Pairing a minibinder with a head decoration protein

A tyrosine sits in a loop near the N terminus of our target, a head decoration protein, just ahead of a strand whose backbone is open to hydrogen bonding. Here we compare variants of a 93-residue minibinder that covers both. The structures and outcomes all come from computation, and none has been checked by experiment.

Target sequence: MGMYGIETRTYEAKNFFAGDFQTLTETGTAGGELVEHTPVTENSEGKIVAVTAETVANVVGITAAAAAADEPVVYYMTGEFFQEALNMPDGVTAEDIKGPLRKMSIFLRTLN

Starting binder: GHNFHTATILIFLMDGRTGVHEVKITNMSRKDLKNDKVYREILEKIIKEFPEVFSEDDVERVVKILSKLIPEQIITLKSGSTAILDLKVREED

Modelled complex:
């Protein structure tokens, strides 16, 4: 057969999805290492990178899975998510990004 | 080898109840990429690991999609979950 390898990883739904709003996804090219549940933007090369305090307003989604540089990254364009489950980049708070995300139909909720 | 082109296949099984399940298949040879038996073996392992999401009823459809070597396909599984099938072809090292 071949020398192919198979690796699996699960990003569990518990405490992440906050409601039934339908998720839409898109695949991009990672511009650097990304972890799951990270708010992302598109850089000048068209690659997907984590938002910064300077780029919060340009958020395009939240990553669904981890990705290495130049690999595919899958991200949510819509949905309802618990803000506590997001991996916020340094300098970015839920309050900072809640408005920009809402404008694209990503709704942050709080856990109790 | 210098006569090999390899590929990586990423399969994301996106299920709102259990989560997002990533299956990464690396170093697939050109012969493997066109071999339905190889795909069936891989998908049977996926069924064993994620039976609530991917089932026997999904196998032949997914085999046909993968064997066409299309860079990206998004499909709905019998469970109602979404599968994203992504193929990256790598030139020899």
């Amino acid at each position: 057969m071949g020398m192919y390898g198979i690796e699996t990883r699960t990003y569990e739904a518990k405490n992440f999805f906050a409601g039934d709003f339908q998720t839409l996804t898109e695949t991009g090219t990672a511009g650097g290492e990304l972890v799951e549940h990270t708010p992302v933007t598109e850089n000048s090369e068209g690659k997907i990178v984590a938002v910064t305090a300077e780029t919060v307003a340009n958020v395009v989604g939240i990553t669904a899975a981890a990705a290495a540089a130049d690999e595919p990254v899958v991200y949510y364009m819509t949905g309802e998510f618990f803000q506590e489950a997001l991996n916020m980049p340094d300098g970015v708070t839920a309050e900072d990004i809640k408005g920009p995300l809402r404008k694209m139909s990503i709704f942050l909720r709080t856990l109790n | 080898g210098h006569n090999f082109h390899t590929a990586t296949i990423l399969i994301f099984l996106m299920d709102g109840r259990t989560g997002v399940h990533e299956v990464k298949i690396t170093n697939m040879s050109r012969k493997d990429l066109k071999n339905d038996k190889v795909y069936r073996e891989i998908l049977e392992k996926i069924i064993k690991e994620f039976p609530e999401v991917f089932s026997e009823d999904d196998v032949e459809r997914v085999v046909k999609i993968l064997s066409k070597l299309i860079p990206e396909q998004i499909i709905t599984l019998k469970s109602g979950s979404t599968a994203i099938l992504d193929l990256k072809v790598r030139e020899e090292d």

The binder's second strand pairs with the target's backbone from Gly5 to Tyr11, while binder Ile25, Met28, Val38 and Ile42 gather around that loop tyrosine, target Tyr4. The binder's first strand rests against target Ala65, Pro72, Val74 and Tyr76. Every mutation is in the binder, and each mutant is built on and compared with the best design so far, the incumbent.

1. In what direction, if any, would H21N and N35M move binding to the target? Downward, the prediction says, so the starting design stays. Binder His21 lies against target Thr10 and hydrogen-bonds to it, whereas binder Asn35, in a loop, has no stable contact. A shorter asparagine may not reach the threonine, but the mutant cannot be placed reliably, and either mutation could be responsible.

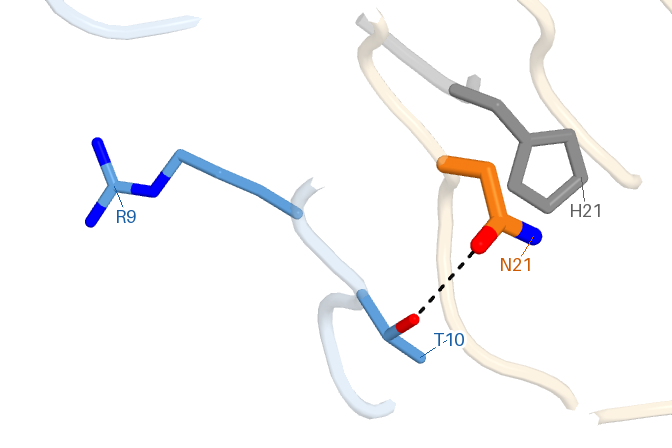
H21N beside target Arg9 and Thr10, with the old side chain in gray, the new one in orange and target residues in blue. The close-ups each come from a single predicted structure, whose polar contacts are dashed; the text follows the consensus of the predictions, so the two can differ.

2. How do L10E and E22I alter the way the binder recognises the target? Predicted recognition worsens sharply, and both are dropped. In the incumbent, Leu10 leans on target Pro72, and binder Glu22 pairs its backbone with target Arg9. With no trustworthy structure for the mutant, we can only infer that a charge beside the proline ring, or a branched nonpolar group near the arginine, suits the site poorly.

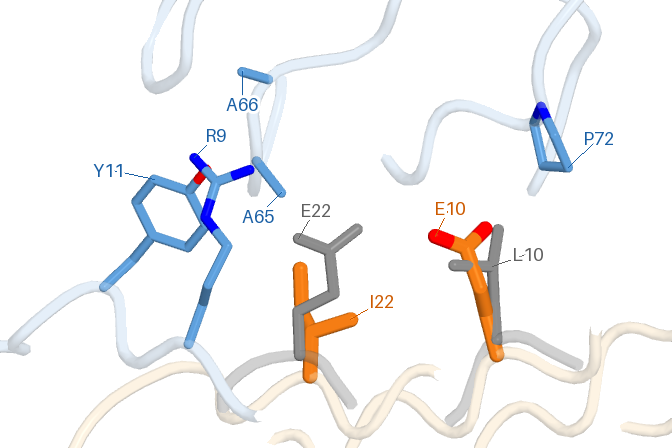
E22I and L10E with target Arg9, Tyr11, Ala65, Ala66 and Pro72.

3. Is binding gained or reduced with F12R and I25Y? It is predicted to be greatly reduced, and the incumbent stands. Binder Phe12 covers target Ala65 and Val74, a nonpolar patch with little to offer a charged arginine. Binder Ile25 fits against target Tyr4 and Ile6, where a tyrosine may be too bulky. Both explanations are tentative, since the mutant's position on the target is uncertain.

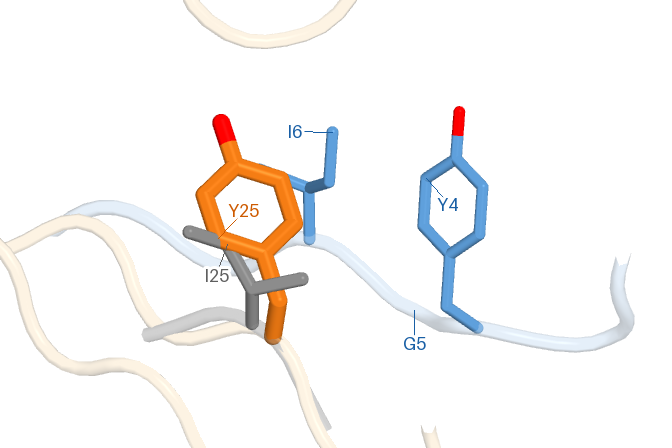
I25Y, laid onto the earlier design's pose, near target Tyr4, Gly5 and Ile6.

4. Which way, if at all, would K24S and K88S move binding? Downward in the model, so neither is kept. Binder Lys24 pairs its backbone with target Glu7 and forms a salt bridge with target Glu71, while binder Lys88 lies along target Pro72. Serine offers neither lysine's charge nor its long hydrocarbon stem. Either loss could matter, though no dependable complex emerges to show it.

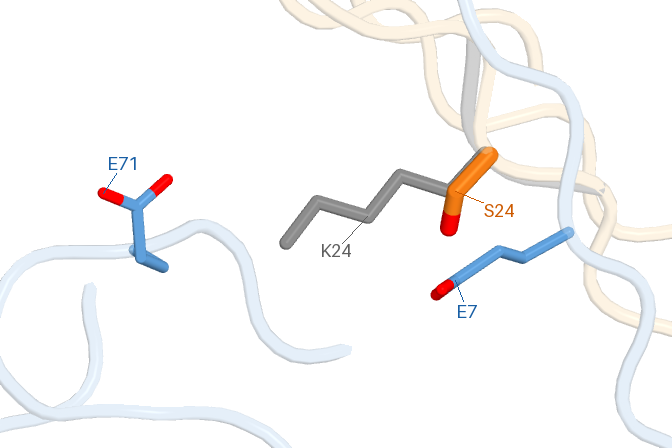
K24S with target Glu7 and Glu71.

5. What do M14H and G16I do to recognition of the target? It is expected to worsen, and the pair is set aside. Binder Met14 nestles against target Val74 and Tyr76, and binder Gly16 just grazes target Ala13 and Phe17 from a loop. A stiffer, more polar histidine may fit that hydrophobic surface less well, but the mutant's placement is unresolved and the two effects cannot be separated.

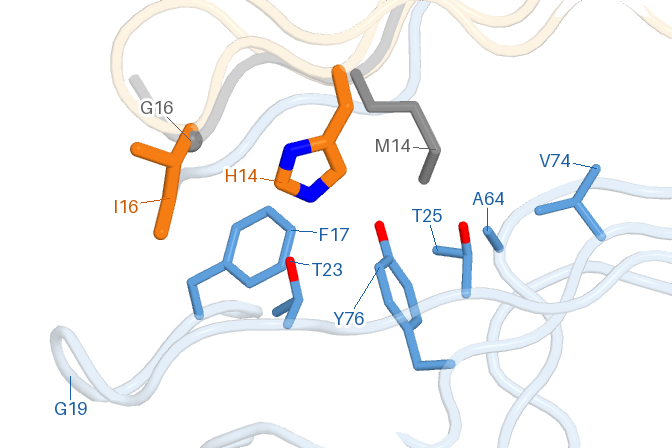
M14H and G16I among target residues including Phe17, Thr25, Val74 and Tyr76.

6. Does the binder gain or lose affinity with I25E and F50Q? It loses a great deal of predicted affinity, leaving the incumbent in place. Binder Ile25 meets target Tyr4 and Ile6, and binder Phe50 rests on target Thr8. The mutant has no clear docking arrangement. Plausibly, polar replacements are costly to shield from water here, particularly a charged glutamate.

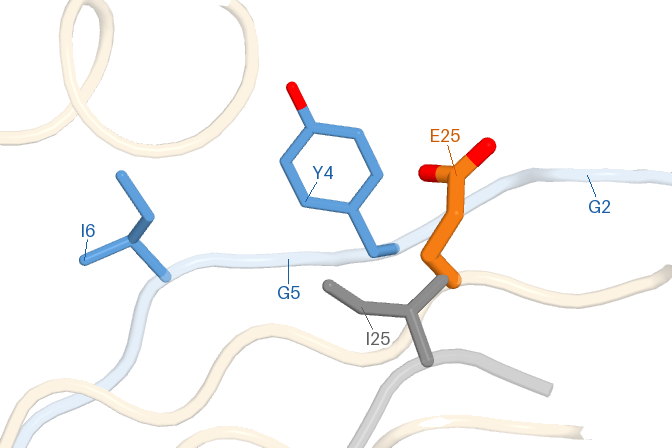
I25E with target Gly2, Tyr4, Gly5 and Ile6.

7. In what direction, if any, would E22Q and I74K shift binding? Strongly upward by prediction, and this mutant becomes the incumbent. Binder Gln22 keeps the backbone bond to target Arg9 and now also lies against target Tyr11. Where binder Ile74 had no lasting contact, Lys74 hydrogen-bonds to target Thr25, including its backbone. These additions appear to outweigh the packing lost between binder Ile25 and target Ile6 and between binder Glu49 and target Thr8, though neither mutation can claim the gain alone.

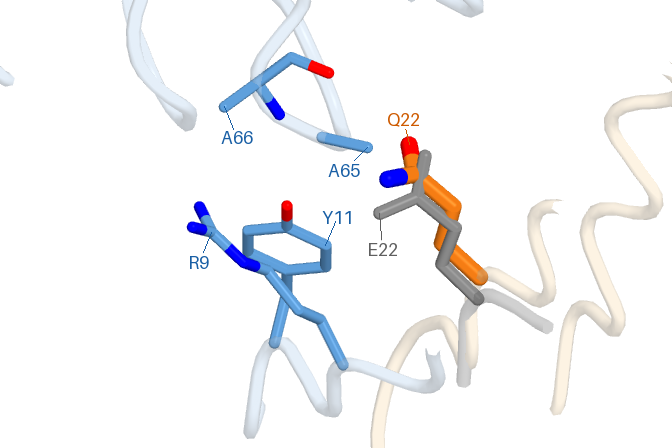
E22Q with target Arg9, Tyr11, Ala65 and Ala66.

8. How do G16I and D86A affect recognition? Modelled recognition improves, and both are carried forward. Binder Ala86 sits on target Pro72 as the aspartate did, perhaps more comfortably without a charge. Binder Ile16 brushes target Ala13 as well as Phe17. The packing on target Ile6 and Thr8 returns, while binder Met14 slips from target Thr25 and Val74, and binder Met28 from target Tyr4. Since G16I also appears in mutant 5, M14H looks the likelier cause of that setback.

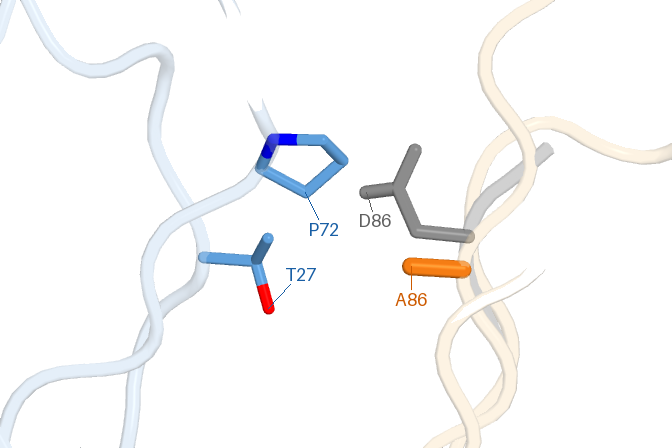
D86A with target Thr27 and Pro72.

9. Is binding gained or reduced with G19I and Q22W? Computed binding is much reduced, so the incumbent holds. Both positions lie in the binder's pairing strand, where Gly19 skims target Tyr11, Glu12 and Ala13, and the binder's Gln22 bonds to the backbone of target Arg9. Large side chains might hold the strands apart, but there is no reliable structure to confirm this.

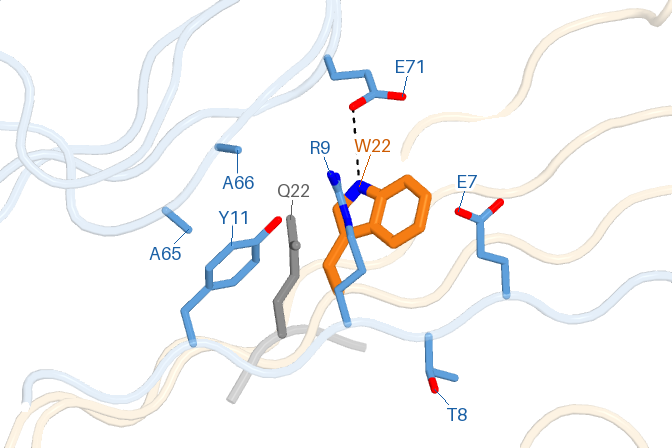
Q22W among target residues including Glu7, Arg9, Tyr11 and Glu71.

10. Where, if anywhere, would V23R and E41W take binding? Far downward, according to the prediction, and neither survives. Binder Val23 tucks against target Thr8, and binder Glu41, on the second helix, only just reaches target Tyr4. A long, charged arginine may not fit the valine's space, or tryptophan may crowd the tyrosine. The modelled complex is too uncertain to decide.

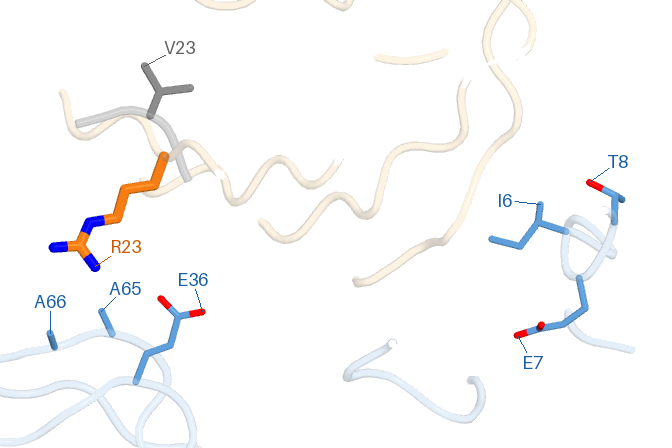
V23R among target residues including Ile6, Glu7 and Thr8.

11. How do N27L and E41F change the way the binder recognises its target? Predicted recognition becomes much worse, and the pair is discarded. Binder Asn27 has only glancing contact with target Met3 and Tyr4, as does binder Glu41 with that tyrosine. Such light contacts do not explain so large a drop, and the mutant finds no convincing placement. Adding hydrophobic groups near an aromatic residue evidently guarantees nothing.

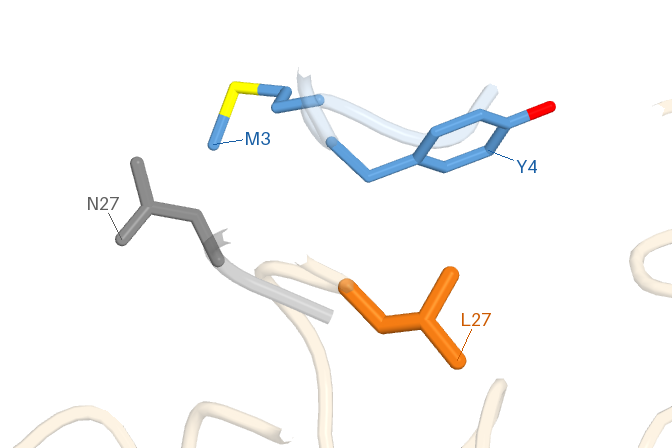
N27L, laid onto the earlier design's pose, beside target Met3 and Tyr4.

12. Is affinity gained or lost with E49K and K88E? Neither; predicted affinity is about the same, and the incumbent remains. Binder Lys49 touches and hydrogen-bonds to target Thr8 as the glutamate did, which makes sense for a hydroxyl that can both donate and accept. Binder Glu88 keeps the contact with target Pro72 but also presses near the like-charged target Glu71. Elsewhere, binder Gln22 gains a hydrogen bond to target Tyr11 and binder Ile25 leaves target Ile6, so small effects may cancel.

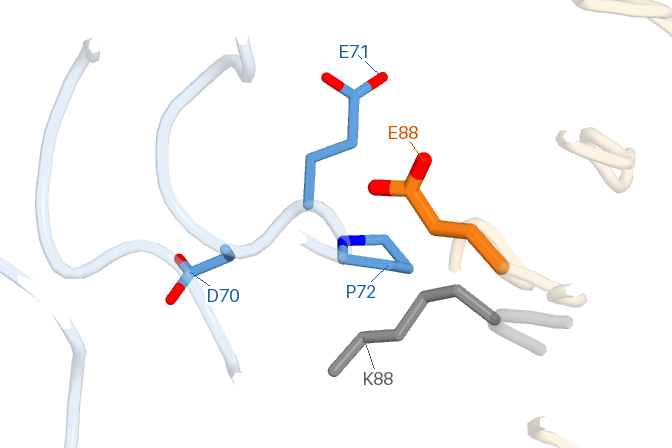
K88E with target Asp70, Glu71 and Pro72.

13. In what direction, if any, would L10N and R17M move binding? Upward in the model, making this the new incumbent. Binder Leu10 rests on target Glu71 and Pro72, whereas its replacement hardly reaches the proline. Binder Met17, like the arginine, merely grazes target Ala13. Binder Gln22 gains a hydrogen bond to target Tyr11, but binder Thr18 loses its backbone bond to target Ala13, and binder Lys88 comes off the proline. These contacts do not readily explain the improvement.

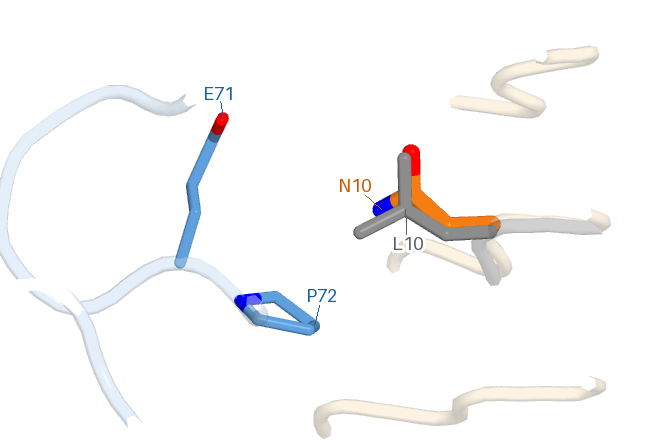
L10N with target Glu71 and Pro72.

14. How does recognition respond to E72G and K88A? It is predicted to worsen, so both are left behind. Binder Glu72 lies against target Thr27 and hydrogen-bonds to it, and glycine does neither. Binder Lys88 bonds to the backbone of target Asp70, whereas alanine only brushes target Pro72. Binder Ile25 also parts from target Ile6. A new hydrogen bond between binder Glu41 and target Tyr4 apparently fails to compensate.

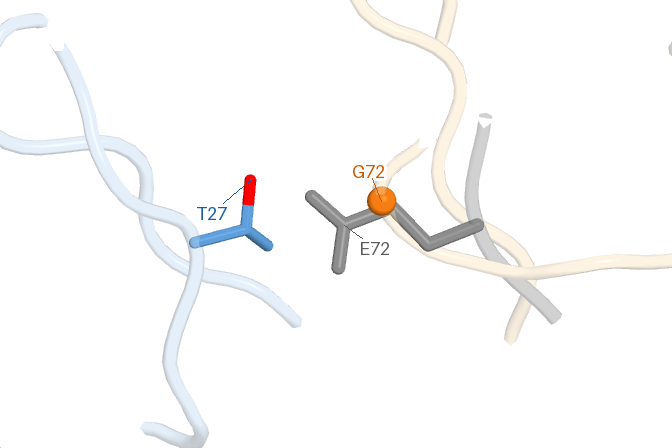
E72G beside target Thr27.

15. Is binding gained or reduced with H21Q and E72N? Neither; computed binding is roughly unchanged, and the incumbent stays. Binder Gln21 reproduces the histidine's packing and hydrogen bond with target Thr10, perhaps through reach that the asparagine of mutant 1 lacks. Binder Asn72 loses the hydrogen bond to target Thr27 but still rests against it. Binder Met14 and Ile16 pick up contacts with target Thr25 and Asp20, respectively.

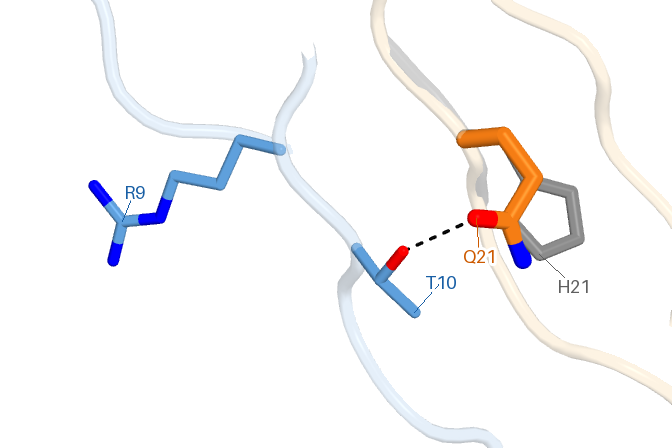
H21Q with target Arg9 and Thr10.

16. How do T18Y and V20Y alter recognition of the target? Modelled recognition worsens greatly, and neither is adopted. Binder Tyr18 forms a backbone bond with target Ala13, which the threonine only skims. Binder Tyr20 keeps the valine's backbone bond to target Tyr11, but its side chain lies instead against target Thr25, Ala64, Val74 and Tyr76, while binder Gln22 settles on target Tyr11. The added contacts do not account for the loss, though accommodating large rings may strain the interface.

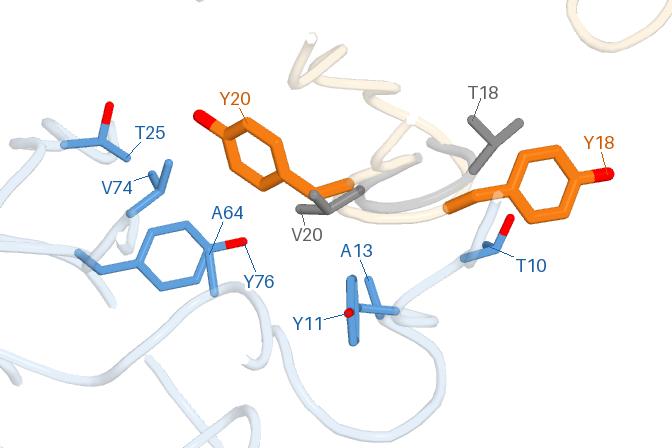
V20Y and T18Y among target residues including Tyr11, Ala13, Thr25, Val74 and Tyr76.

The best design overall is mutant 13, which carries E22Q, I74K, G16I, D86A, L10N and R17M. It is predicted to bind far better than the start, and its interface is modelled with confidence.

Final binder: GHNFHTATINIFLMDIMTGVHQVKITNMSRKDLKNDKVYREILEKIIKEFPEVFSEDDVERVVKILSKLIPEQKITLKSGSTAILALKVREED

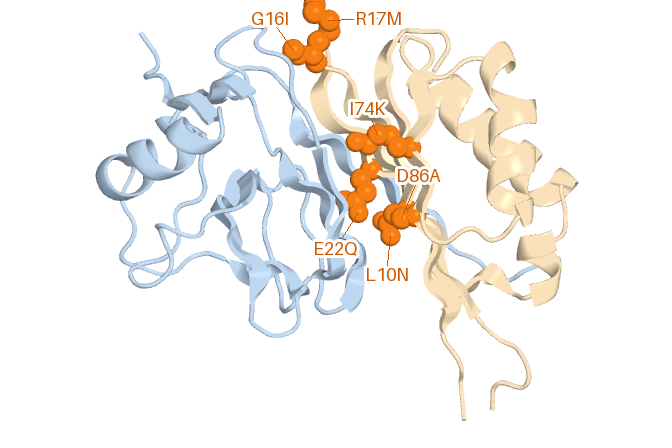
The whole final complex, with the target in pale blue, the binder in pale orange and side chains that differ from the start as orange spheres.

So what does this target want from a binder? The predictions favour a paired strand, with binder Val20, Gln22, Lys24 and Thr26 bonding to the backbone of target Tyr11, Arg9, Glu7 and Gly5. Nonpolar side chains support that pairing. Binder Ile25, Val38 and Ile42 surround target Tyr4, binder Phe50 meets target Thr8, and binder Phe12, Met14 and Ile84 cover the patch around target Val74. At the edges, binder Ile16 meets target Phe17 and the small binder Ala86 sits on target Pro72.

Polar contacts seem to call for reach. The models favour histidine or glutamine at binder position 21 for target Thr10, glutamine at 22 for target Tyr11, lysine at 24 for target Glu71 and lysine at 74 for target Thr25. Binder position 72 appears to need enough side chain to touch target Thr27, while binder positions 49 and 88 tolerate a joint charge reversal.

The predictions argue against charge at binder positions 12, 23 and 25, and against large aromatic rings at 20, 22, 25 and 41. Because every mutation comes with a partner, these preferences for single positions remain inferences.